Side-chain edits in an antibody against a sigma factor region 4 domain

A tyrosine on one of the target's helices lay against a cluster of aromatic and aliphatic side chains from the antibody's light chain, with a lysine and an aspartate close beside it. The target was an RNA polymerase sigma factor 70 region 4 type 2 domain-containing protein from Nitrospinota, and the binder was an antibody Fv. All structures and effects on binding here were computed predictions, not measurements.

Target sequence: MNETTTVANLDELGIVPGNMEKESWLDCLAEGIDDLPVTERLIISLFYYEGLTIQEIALVLEMAEPEVSKIHYDTVLELLKR

Starting binder: VH: QVQLQESGPGLVKPSETLSLTCTVSGFSVSRSYLHWVRQAPGKGLEWLGVILGNGKTDYNTPFTSRLTISVDTSKNQFSLKLSSVTAADTAVYYCARTPDFPFDHWGQGTLVTVSS VL: EIVLTQSPDFQSVTPKEKVTITCRASQSIYIFLHWYQQKPDQSPKLLIKHASTLASGIPSRFSGSGSGTDFTLTINSLEAEDAATYYCQQAFTYPYTFGQGTKLEIK

Computed backbone of the complex, before any changes:
Amino acid sequence: MNETTTVANLDELGIVPGNMEKESWLDCLAEGIDDLPVTERLIISLFYYEGLTIQEIALVLEMAEPEVSKIHYDTVLELLKR
Amino acid sequence: QVQLQESGPGLVKPSETLSLTCTVSGFSVSRSYLHWVRQAPGKGLEWLGVILGNGKTDYNTPFTSRLTISVDTSKNQFSLKLSSVTAADTAVYYCARTPDFPFDHWGQGTLVTVSS
Amino acid sequence: EIVLTQSPDFQSVTPKEKVTITCRASQSIYIFLHWYQQKPDQSPKLLIKHASTLASGIPSRFSGSGSGTDFTLTINSLEAEDAATYYCQQAFTYPYTFGQGTKLEIK
């Protein structure tokens, strides 16, 4: 696990809105994670709380990397709408 | 410190099998997604396929019957075999990795010419 | 498969000018679009990841924008070393695909 894979990886995906603080986004995430379907919850937990890269998550879950990327992106956008 | 280097014969006869090896340093092949990309002279880039750390492969559609990508974790290498080659398979072959989606590290490329 | 169409195929540009290259995807690829620069006899080099994020070590005159189907690579104040072929690449789904390339020359 790379210690640089936490909040910085979020910025690399370009998902955090420019006018939203990262702490506020992480609070939004924490509030919504328990309502997520199993696969989405695992991906979000592994990425944001365990600090795995999308590639590592894909290996652990036996999924294609772009599939994990798409689910991660869709899930974050859904959480941000709440 | 991350490096990828292609090696293999530069000339392959038609109908034979093209075989290349990518030797990797600075990271483990077992923990990475490893790709082959090629570029015919004067042409664009063409993705051939990927091998995942668990050995599972995914190949571009035109190559599914001819392409084999494999990994040797003990040598920290992965390889490409393309069977039944023709002149259309003449290209520079690159190995590349994606730690976080984009191809951020590429090998220097090796030209393979298919000719009698 | 997802087709990426770049425009223009070729452009001859005066130094210091602004250059814009576009990439259009045949379906939405969200932000999973990368830009590469390739100089003659060299491997491609990552410039922009995820549509808009500048890769490490890339000069700030390069920028990217877009999402969905329409993406743009911009070079502000072109330099001589920017003469190269530029490719967009989608990483939304396998098979990964590249645009046909945009060759950029300096007048």

Binder residues carry the prefix H: for the heavy chain or L: for the light chain, and target residues have no prefix. Numbering runs sequentially along each chain. Each mutant was compared with its parent, the best design up to that point.

In the starting model, that tyrosine, Tyr73, met L:Tyr30, L:Ile31 and L:Phe32 of the CDR-L1 loop, while CDR-L3 covered Pro66. The heavy chain faced a largely polar surface, hydrogen bonding to Gln55 and Glu65 and forming a salt bridge from H:Arg31 to Glu56.

The first mutant combined H:Asn54→Arg in CDR-H2 with H:Thr98→Ser in CDR-H3. The asparagine had only grazed Leu59, whereas the threonine had hydrogen bonded to Glu65 and, through its backbone, to Gln55. With both edits in place, the binder was predicted to fall far short of the parent, which was kept. No reliable pose emerged. Serine retains a hydroxyl but lacks the methyl that may have oriented it, although the bulky arginine could equally have been responsible.

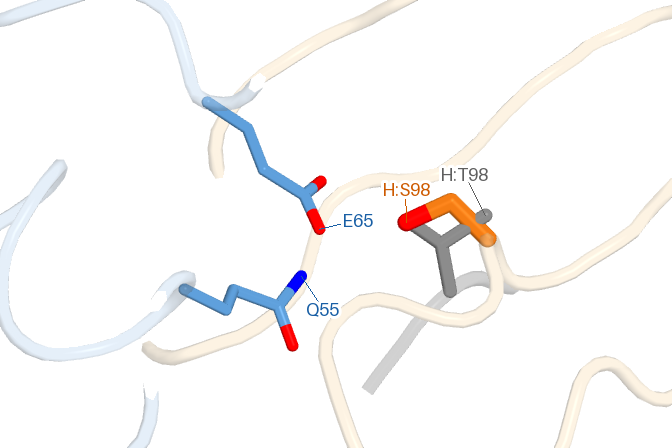
H:Thr98→Ser beside Gln55 and Glu65, with the old side chain in gray, the new one in orange and target residues in blue. In every panel, a dashed line is a polar contact in that particular model; the text counts only contacts that most of the models share.

L:Ile31→Phe in CDR-L1 came together with L:Thr93→Leu in CDR-L3. The isoleucine had rested against Leu13 and Tyr73, and the threonine had brushed Pro66. Per the model, the pair probably lowered affinity a great deal, and it was dropped. The binder could not be placed with confidence. A rigid ring may have been too large for the isoleucine's space, but the effects of the two edits could not be separated.

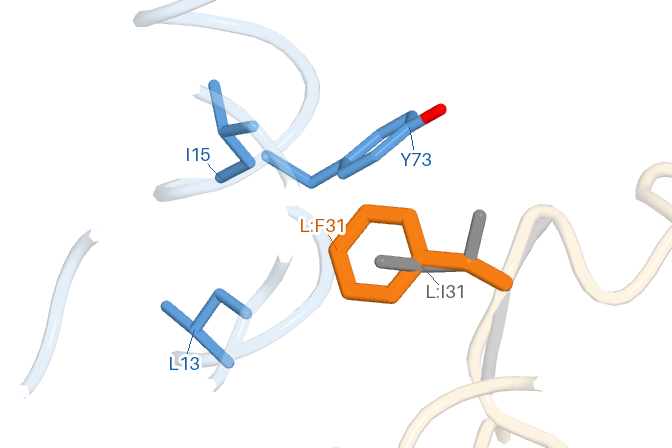
L:Ile31→Phe with target residues Leu13, Ile15 and Tyr73.

L:Ile31→Tyr, made alone, replaced the same contact with Leu13 and Tyr73. This mutant was predicted to associate less readily than the parent, so isoleucine stayed. Its pose was uncertain, but the single edit gave firmer grounds to infer that this spot suited a compact aliphatic side chain better than an aromatic ring.

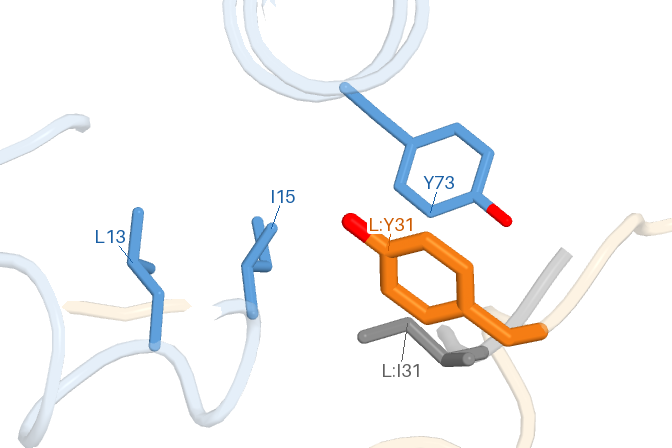
L:Ile31→Tyr with target residues Leu13, Ile15 and Tyr73.

The next mutant carried H:Gly53→Met in CDR-H2 and L:Tyr94→Glu in CDR-L3. The glycine had made no consistent contact, while the tyrosine had covered Ala64 and Pro66. In silico, affinity declined sharply relative to the parent, and neither edit was kept. There was no dependable structure to inspect. Glutamate would have removed a packing surface and brought negative charge near Glu65, and methionine might also have strained a loop that relied on glycine's flexibility.

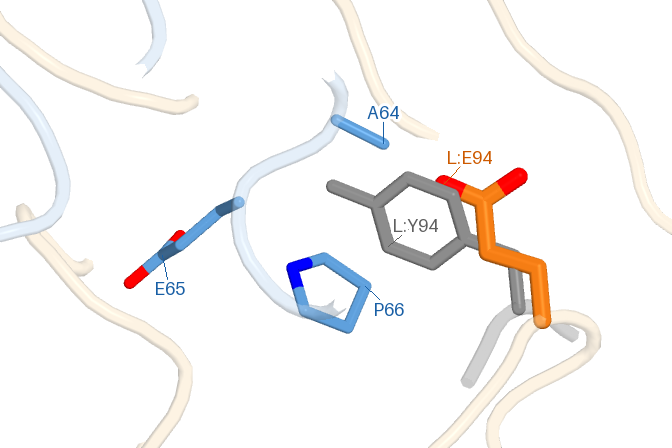
L:Tyr94→Glu near Ala64, Glu65 and Pro66 of the target.

L:Tyr30→Asp was then paired with L:Ile31→Tyr. The original tyrosine had lain across Lys70, Tyr73 and Asp74 and hydrogen bonded to Asp74, next to the isoleucine's contacts with Leu13 and Tyr73. Weaker binding was computed for the pair, and the parent stood. The model did not settle on a pose. An aspartate facing Asp74 could have been repelled, but L:Ile31→Tyr had been unfavorable alone, so no separate cost could be assigned to it.

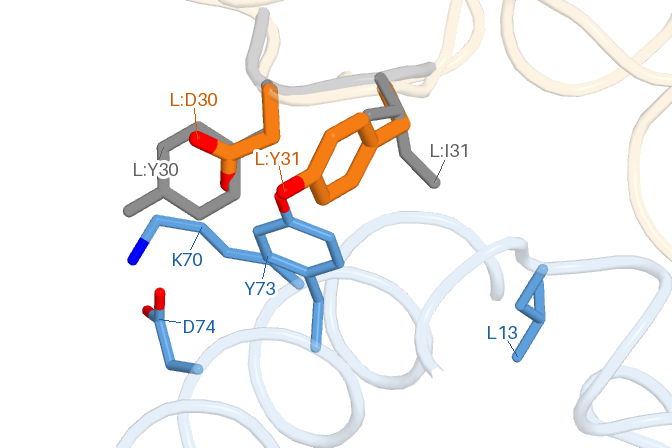
L:Tyr30→Asp and L:Ile31→Tyr with target residues Leu13, Lys70, Tyr73 and Asp74.

In CDR-H3, H:Pro99→His changed a residue that had only skimmed Thr53 and Gln55. With histidine in place, the binder appeared to match the parent in predicted affinity, and the edit was not adopted. The histidine formed a hydrogen bond to Gln55. Such a bond may yield little net gain when both partners must give up water to make it.

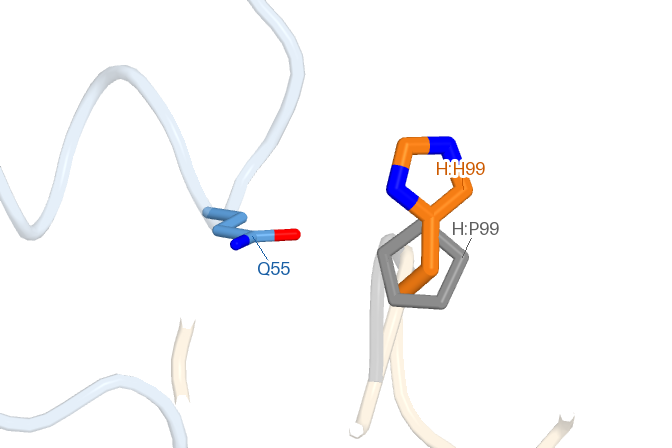
H:Pro99→His beside the target's Gln55.

L:Tyr30→Phe removed just the hydroxyl from the ring that had packed against Lys70, Tyr73 and Asp74 and bonded to Asp74. Per the model, this probably lowered affinity, and tyrosine was retained. No trustworthy pose was obtained. Since phenylalanine's side chain cannot donate a hydrogen bond, the result suggested that a wholly nonpolar group was a poor neighbor for Asp74.

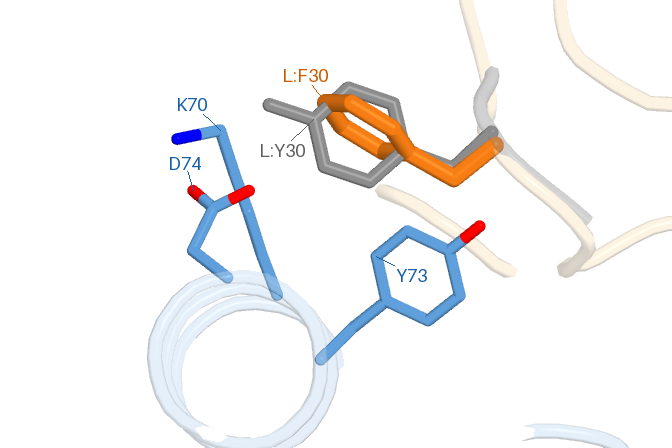
L:Tyr30→Phe with target residues Lys70, Tyr73 and Asp74.

Another mutant joined L:Lys49→Tyr in the framework to L:Ala91→Leu in CDR-L3. The lysine had lain against Glu12 and formed a salt bridge with it, and the alanine had just reached Pro66. The mutant was predicted to associate far less readily than the parent and was set aside. Its placement remained unresolved. Loss of the charge pair was one plausible cause, and crowding by leucine near Pro66 was another.

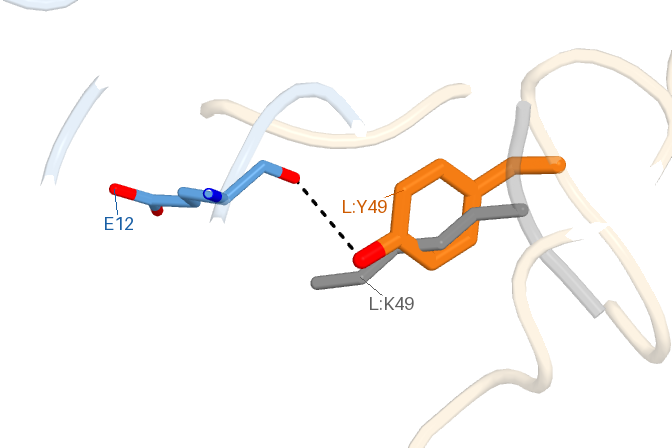
L:Lys49→Tyr beside the target's Glu12.

H:Pro99→Tyr and H:Phe101→His altered CDR-H3 together. The proline had lightly touched Thr53 and Gln55, and the phenylalanine had packed against Leu13 and Ile54. In silico, affinity improved over the parent, and this mutant became the new parent. H:Tyr99 made a backbone hydrogen bond to Gln55, while H:His101 only grazed Glu12, Gln55 and Glu65. Replacing proline frees a backbone NH and relaxes the loop, which may have outweighed the lost packing, though neither edit was tested alone.

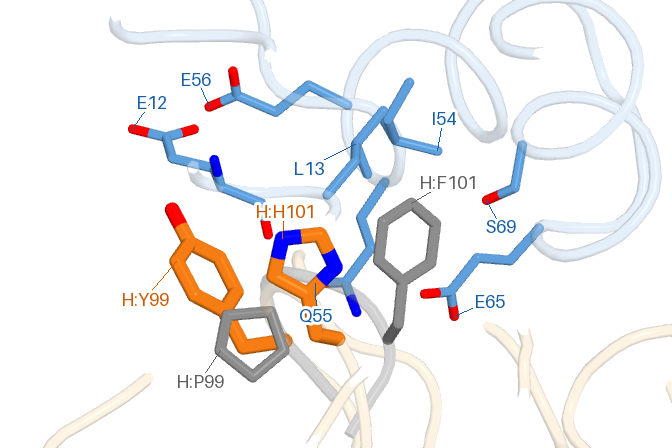
H:Pro99→Tyr and H:Phe101→His among target residues including Glu12, Leu13, Ile54, Gln55 and Glu65.

On that background, L:Tyr96→Phe took the hydroxyl from a CDR-L3 ring that had rested on Pro66. The computed result was weaker binding, so tyrosine stayed. Phenylalanine still rested on Pro66, and the contacts did not explain the loss.

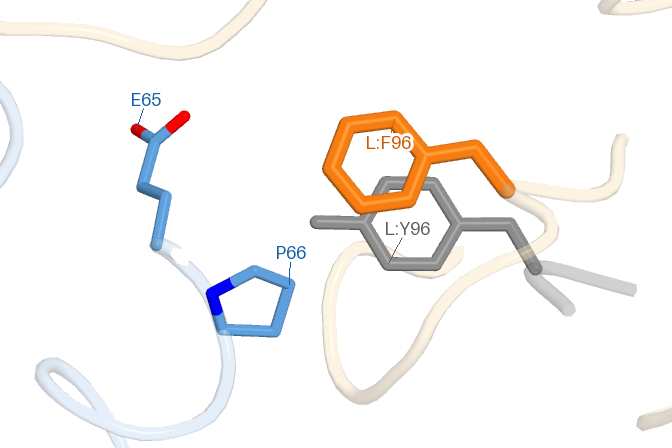
L:Tyr96→Phe near the target's Glu65 and Pro66.

L:Thr93→Trp enlarged a residue that had made only glancing contact with Pro66. With tryptophan in place, the binder was expected to underperform the parent, and the edit was discarded. The large ring merely brushed Pro66 and Lys70, and elsewhere H:Leu52 lost its packing against Leu59. The added bulk may have shifted the binder without providing a useful contact of its own.

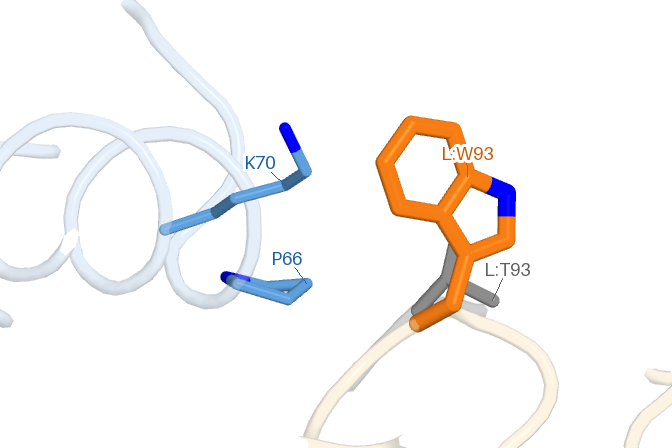
L:Thr93→Trp near the target's Pro66 and Lys70.

L:Phe32→Tyr was combined with L:Tyr96→His. The phenylalanine had nestled against Ser69, Lys70 and Tyr73, and the tyrosine against Pro66. Per the model, affinity probably fell steeply, and the parent was unchanged. No convincing complex was produced. Both edits made packing rings more polar, so burial of an unpaired hydroxyl or poorer coverage of Pro66 could have contributed.

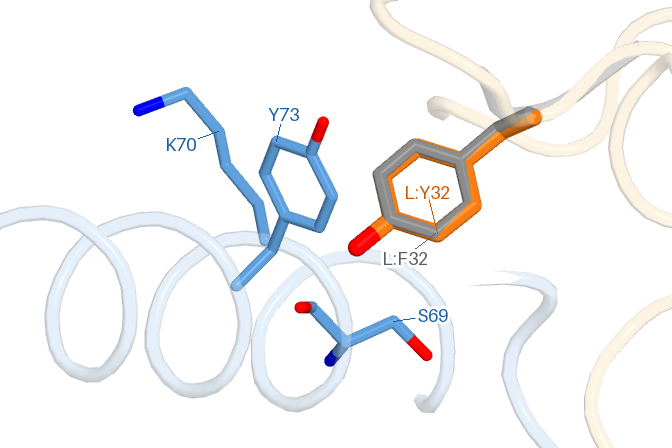
L:Phe32→Tyr with target residues Ser69, Lys70 and Tyr73.

In CDR-H2, H:Leu52→Ser exchanged a hydrophobic side chain that had leaned on Leu59 for a small polar one. The mutant was predicted to associate more readily than the parent and took its place. Serine scarcely reached Leu59, and H:Tyr33 stopped packing against Glu65, so the contacts did not account for the gain. Perhaps the smaller residue let the neighboring loops settle with less strain.

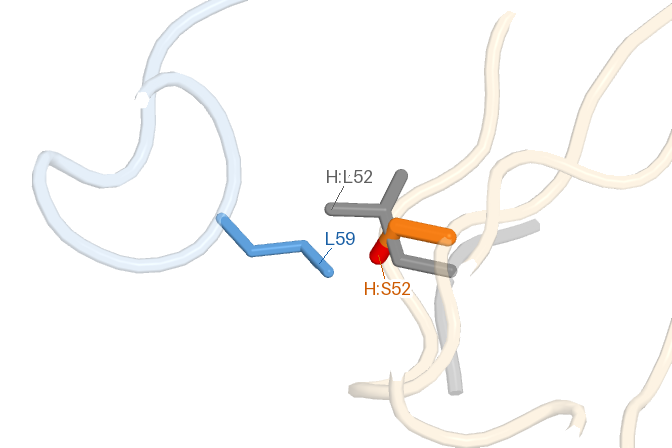
H:Leu52→Ser beside the target's Leu59.

H:Tyr99→Arg was tried with L:Thr93→Val. In the current parent, the tyrosine had made a backbone hydrogen bond to Thr53 and had both packed against and hydrogen bonded to Glu56, while the threonine had grazed Pro66. In silico, affinity was on par with the parent, and neither edit was carried forward. Arginine packed against Thr53, and valine stayed at the fringe of Pro66. Elsewhere H:Tyr33 regained Glu65, and hydrogen bonds appeared from H:His35 to Glu65 and from H:Thr98 to Gln55. These gains may have offset the loss of the tyrosine's bonds.

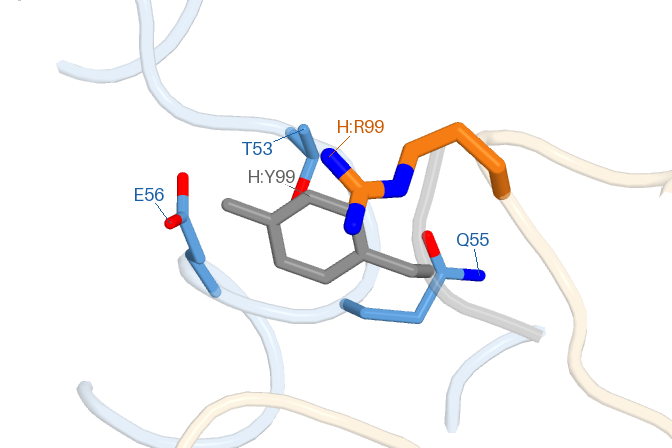
H:Tyr99→Arg with target residues Thr53, Gln55 and Glu56.

H:Asp100→Glu lengthened an acidic CDR-H3 side chain that had sat against Thr53. Computed binding was essentially unaltered, and aspartate remained. Glutamate kept the same charge and the same contact, suggesting that there was room for an extra methylene but nothing to gain from it.

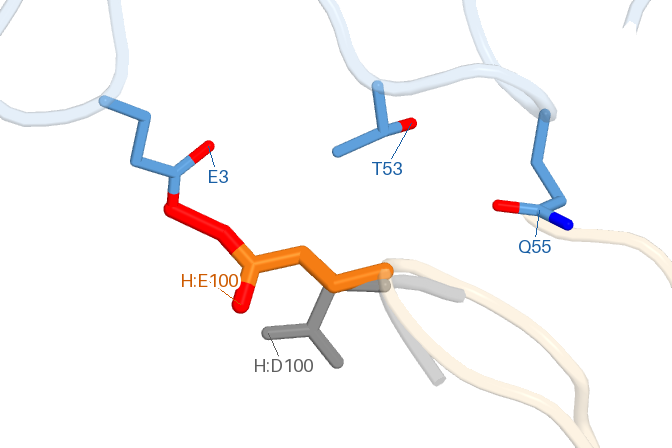
H:Asp100→Glu with target residues Glu3, Thr53 and Gln55.

H:His101→Phe, a return to the starting residue, came with L:Tyr30→Trp. The histidine had no stable contact in this parent. The tyrosine had packed against Lys70, Tyr73 and Asp74 and hydrogen bonded to both charged residues. With these edits in place, the binder was predicted to outbind the parent, and both were carried forward. H:Phe101 packed against Ile54 and Ser69, and L:Trp30 covered the same residues as the tyrosine without its hydrogen bonds. H:Tyr33 gained packing against Glu65, H:His35 bonded to Glu65, and H:Asp100 bonded to the backbone of Ile54. Greater burial of nonpolar surface at either position could have helped. Unlike phenylalanine, tryptophan also retains a polar NH, which may have made it acceptable near Asp74.

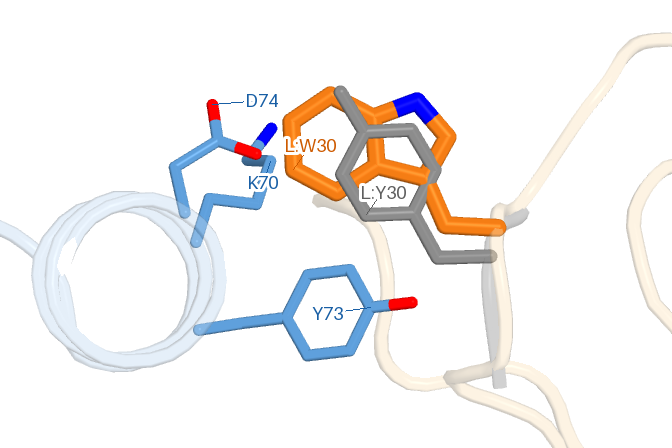
L:Tyr30→Trp with target residues Lys70, Tyr73 and Asp74.

L:Tyr96→Phe was made again in this new parent, where the tyrosine still lay on Pro66. Per the model, it probably lowered affinity here too, and it was not kept. The Pro66 contact again survived. The same result on two backgrounds pointed to a role for the hydroxyl, although the contacts did not reveal one.

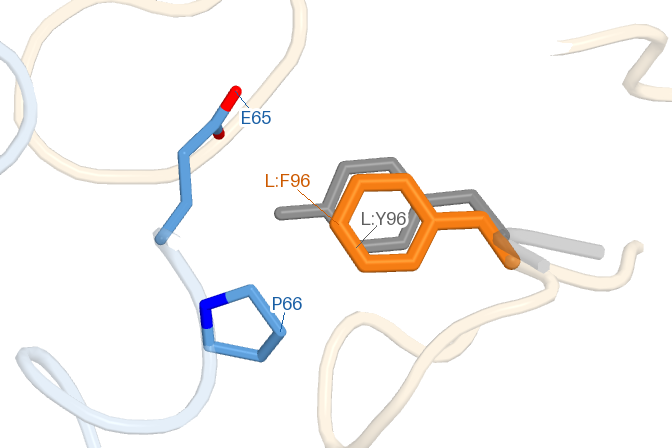
L:Tyr96→Phe beside Glu65 and Pro66 of the target.

L:Trp30→Lys put a flexible, positively charged chain in place of the ring that had spanned Lys70, Tyr73 and Asp74. The mutant was predicted to associate about as readily as the parent, so tryptophan stayed. Lysine packed against Tyr73 and formed a salt bridge with Asp74, while L:His50 gained contact with Leu13. Charge pairing apparently made up for the smaller packing surface.

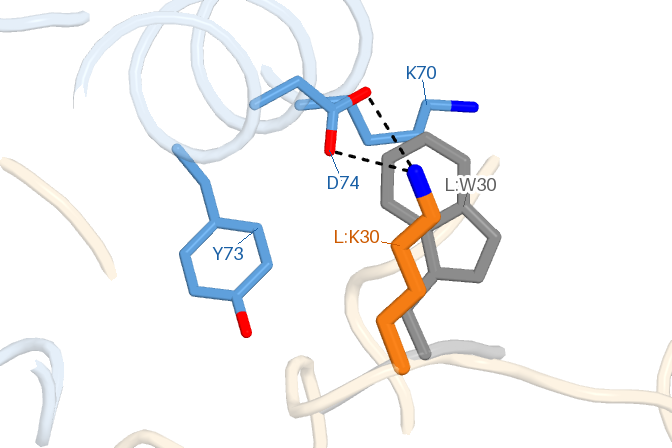
L:Trp30→Lys with target residues Lys70, Tyr73 and Asp74.

The best design overall differed from the start by H:Leu52→Ser, H:Pro99→Tyr and L:Tyr30→Trp, with H:Phe101 having been replaced and then restored. Its predicted binding was far better than that of the start, and its interface was modelled with confidence.

Final binder: VH: QVQLQESGPGLVKPSETLSLTCTVSGFSVSRSYLHWVRQAPGKGLEWLGVISGNGKTDYNTPFTSRLTISVDTSKNQFSLKLSSVTAADTAVYYCARTYDFPFDHWGQGTLVTVSS VL: EIVLTQSPDFQSVTPKEKVTITCRASQSIWIFLHWYQQKPDQSPKLLIKHASTLASGIPSRFSGSGSGTDFTLTINSLEAEDAATYYCQQAFTYPYTFGQGTKLEIK

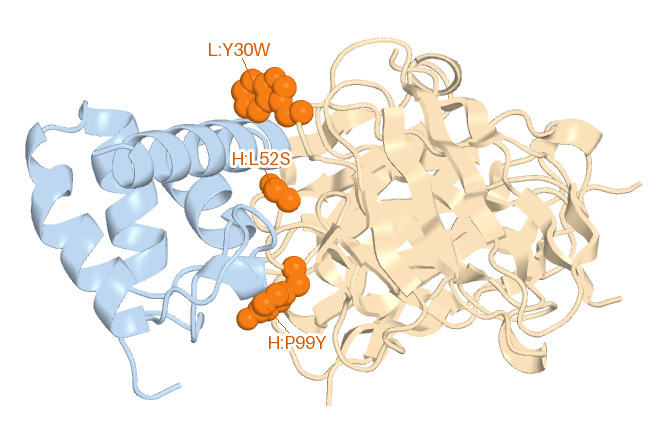
The whole final complex, with the target in pale blue, the binder in pale orange and the side chains that differ from the start as orange spheres.

Taken together, the predictions favored a light chain that covered the target's helix from Pro66 to Asp74 with well-fitted side chains. Around Lys70 and Tyr73, that meant a compact L:Ile31, a nonpolar ring at L:Phe32, and a residue at L:30 that combined packing with a polar or positive group. Tyrosine, tryptophan and lysine all served there, whereas phenylalanine fared worse than tyrosine. Pro66 was best covered by L:Tyr94 and L:Tyr96, the latter with its hydroxyl intact, and L:Lys49 remained beside Glu12.

On the heavy chain, the favored design gave Gln55 and Glu65 hydrogen-bonding partners through H:Thr98 and H:His35, packed H:Tyr33 against both, and paired H:Arg31 with Glu56. H:Phe101 supplied a ring against Ile54. Serine was preferred to leucine at H:52, while H:99 tolerated varied side chains and H:100 accepted either acid. The predictions argued against an aromatic ring at L:31 and tryptophan at L:93. Less certainly, because those edits came in pairs, they also argued against acids at L:30 and L:94, more polar rings at L:32 and L:96, and giving up the lysine beside Glu12.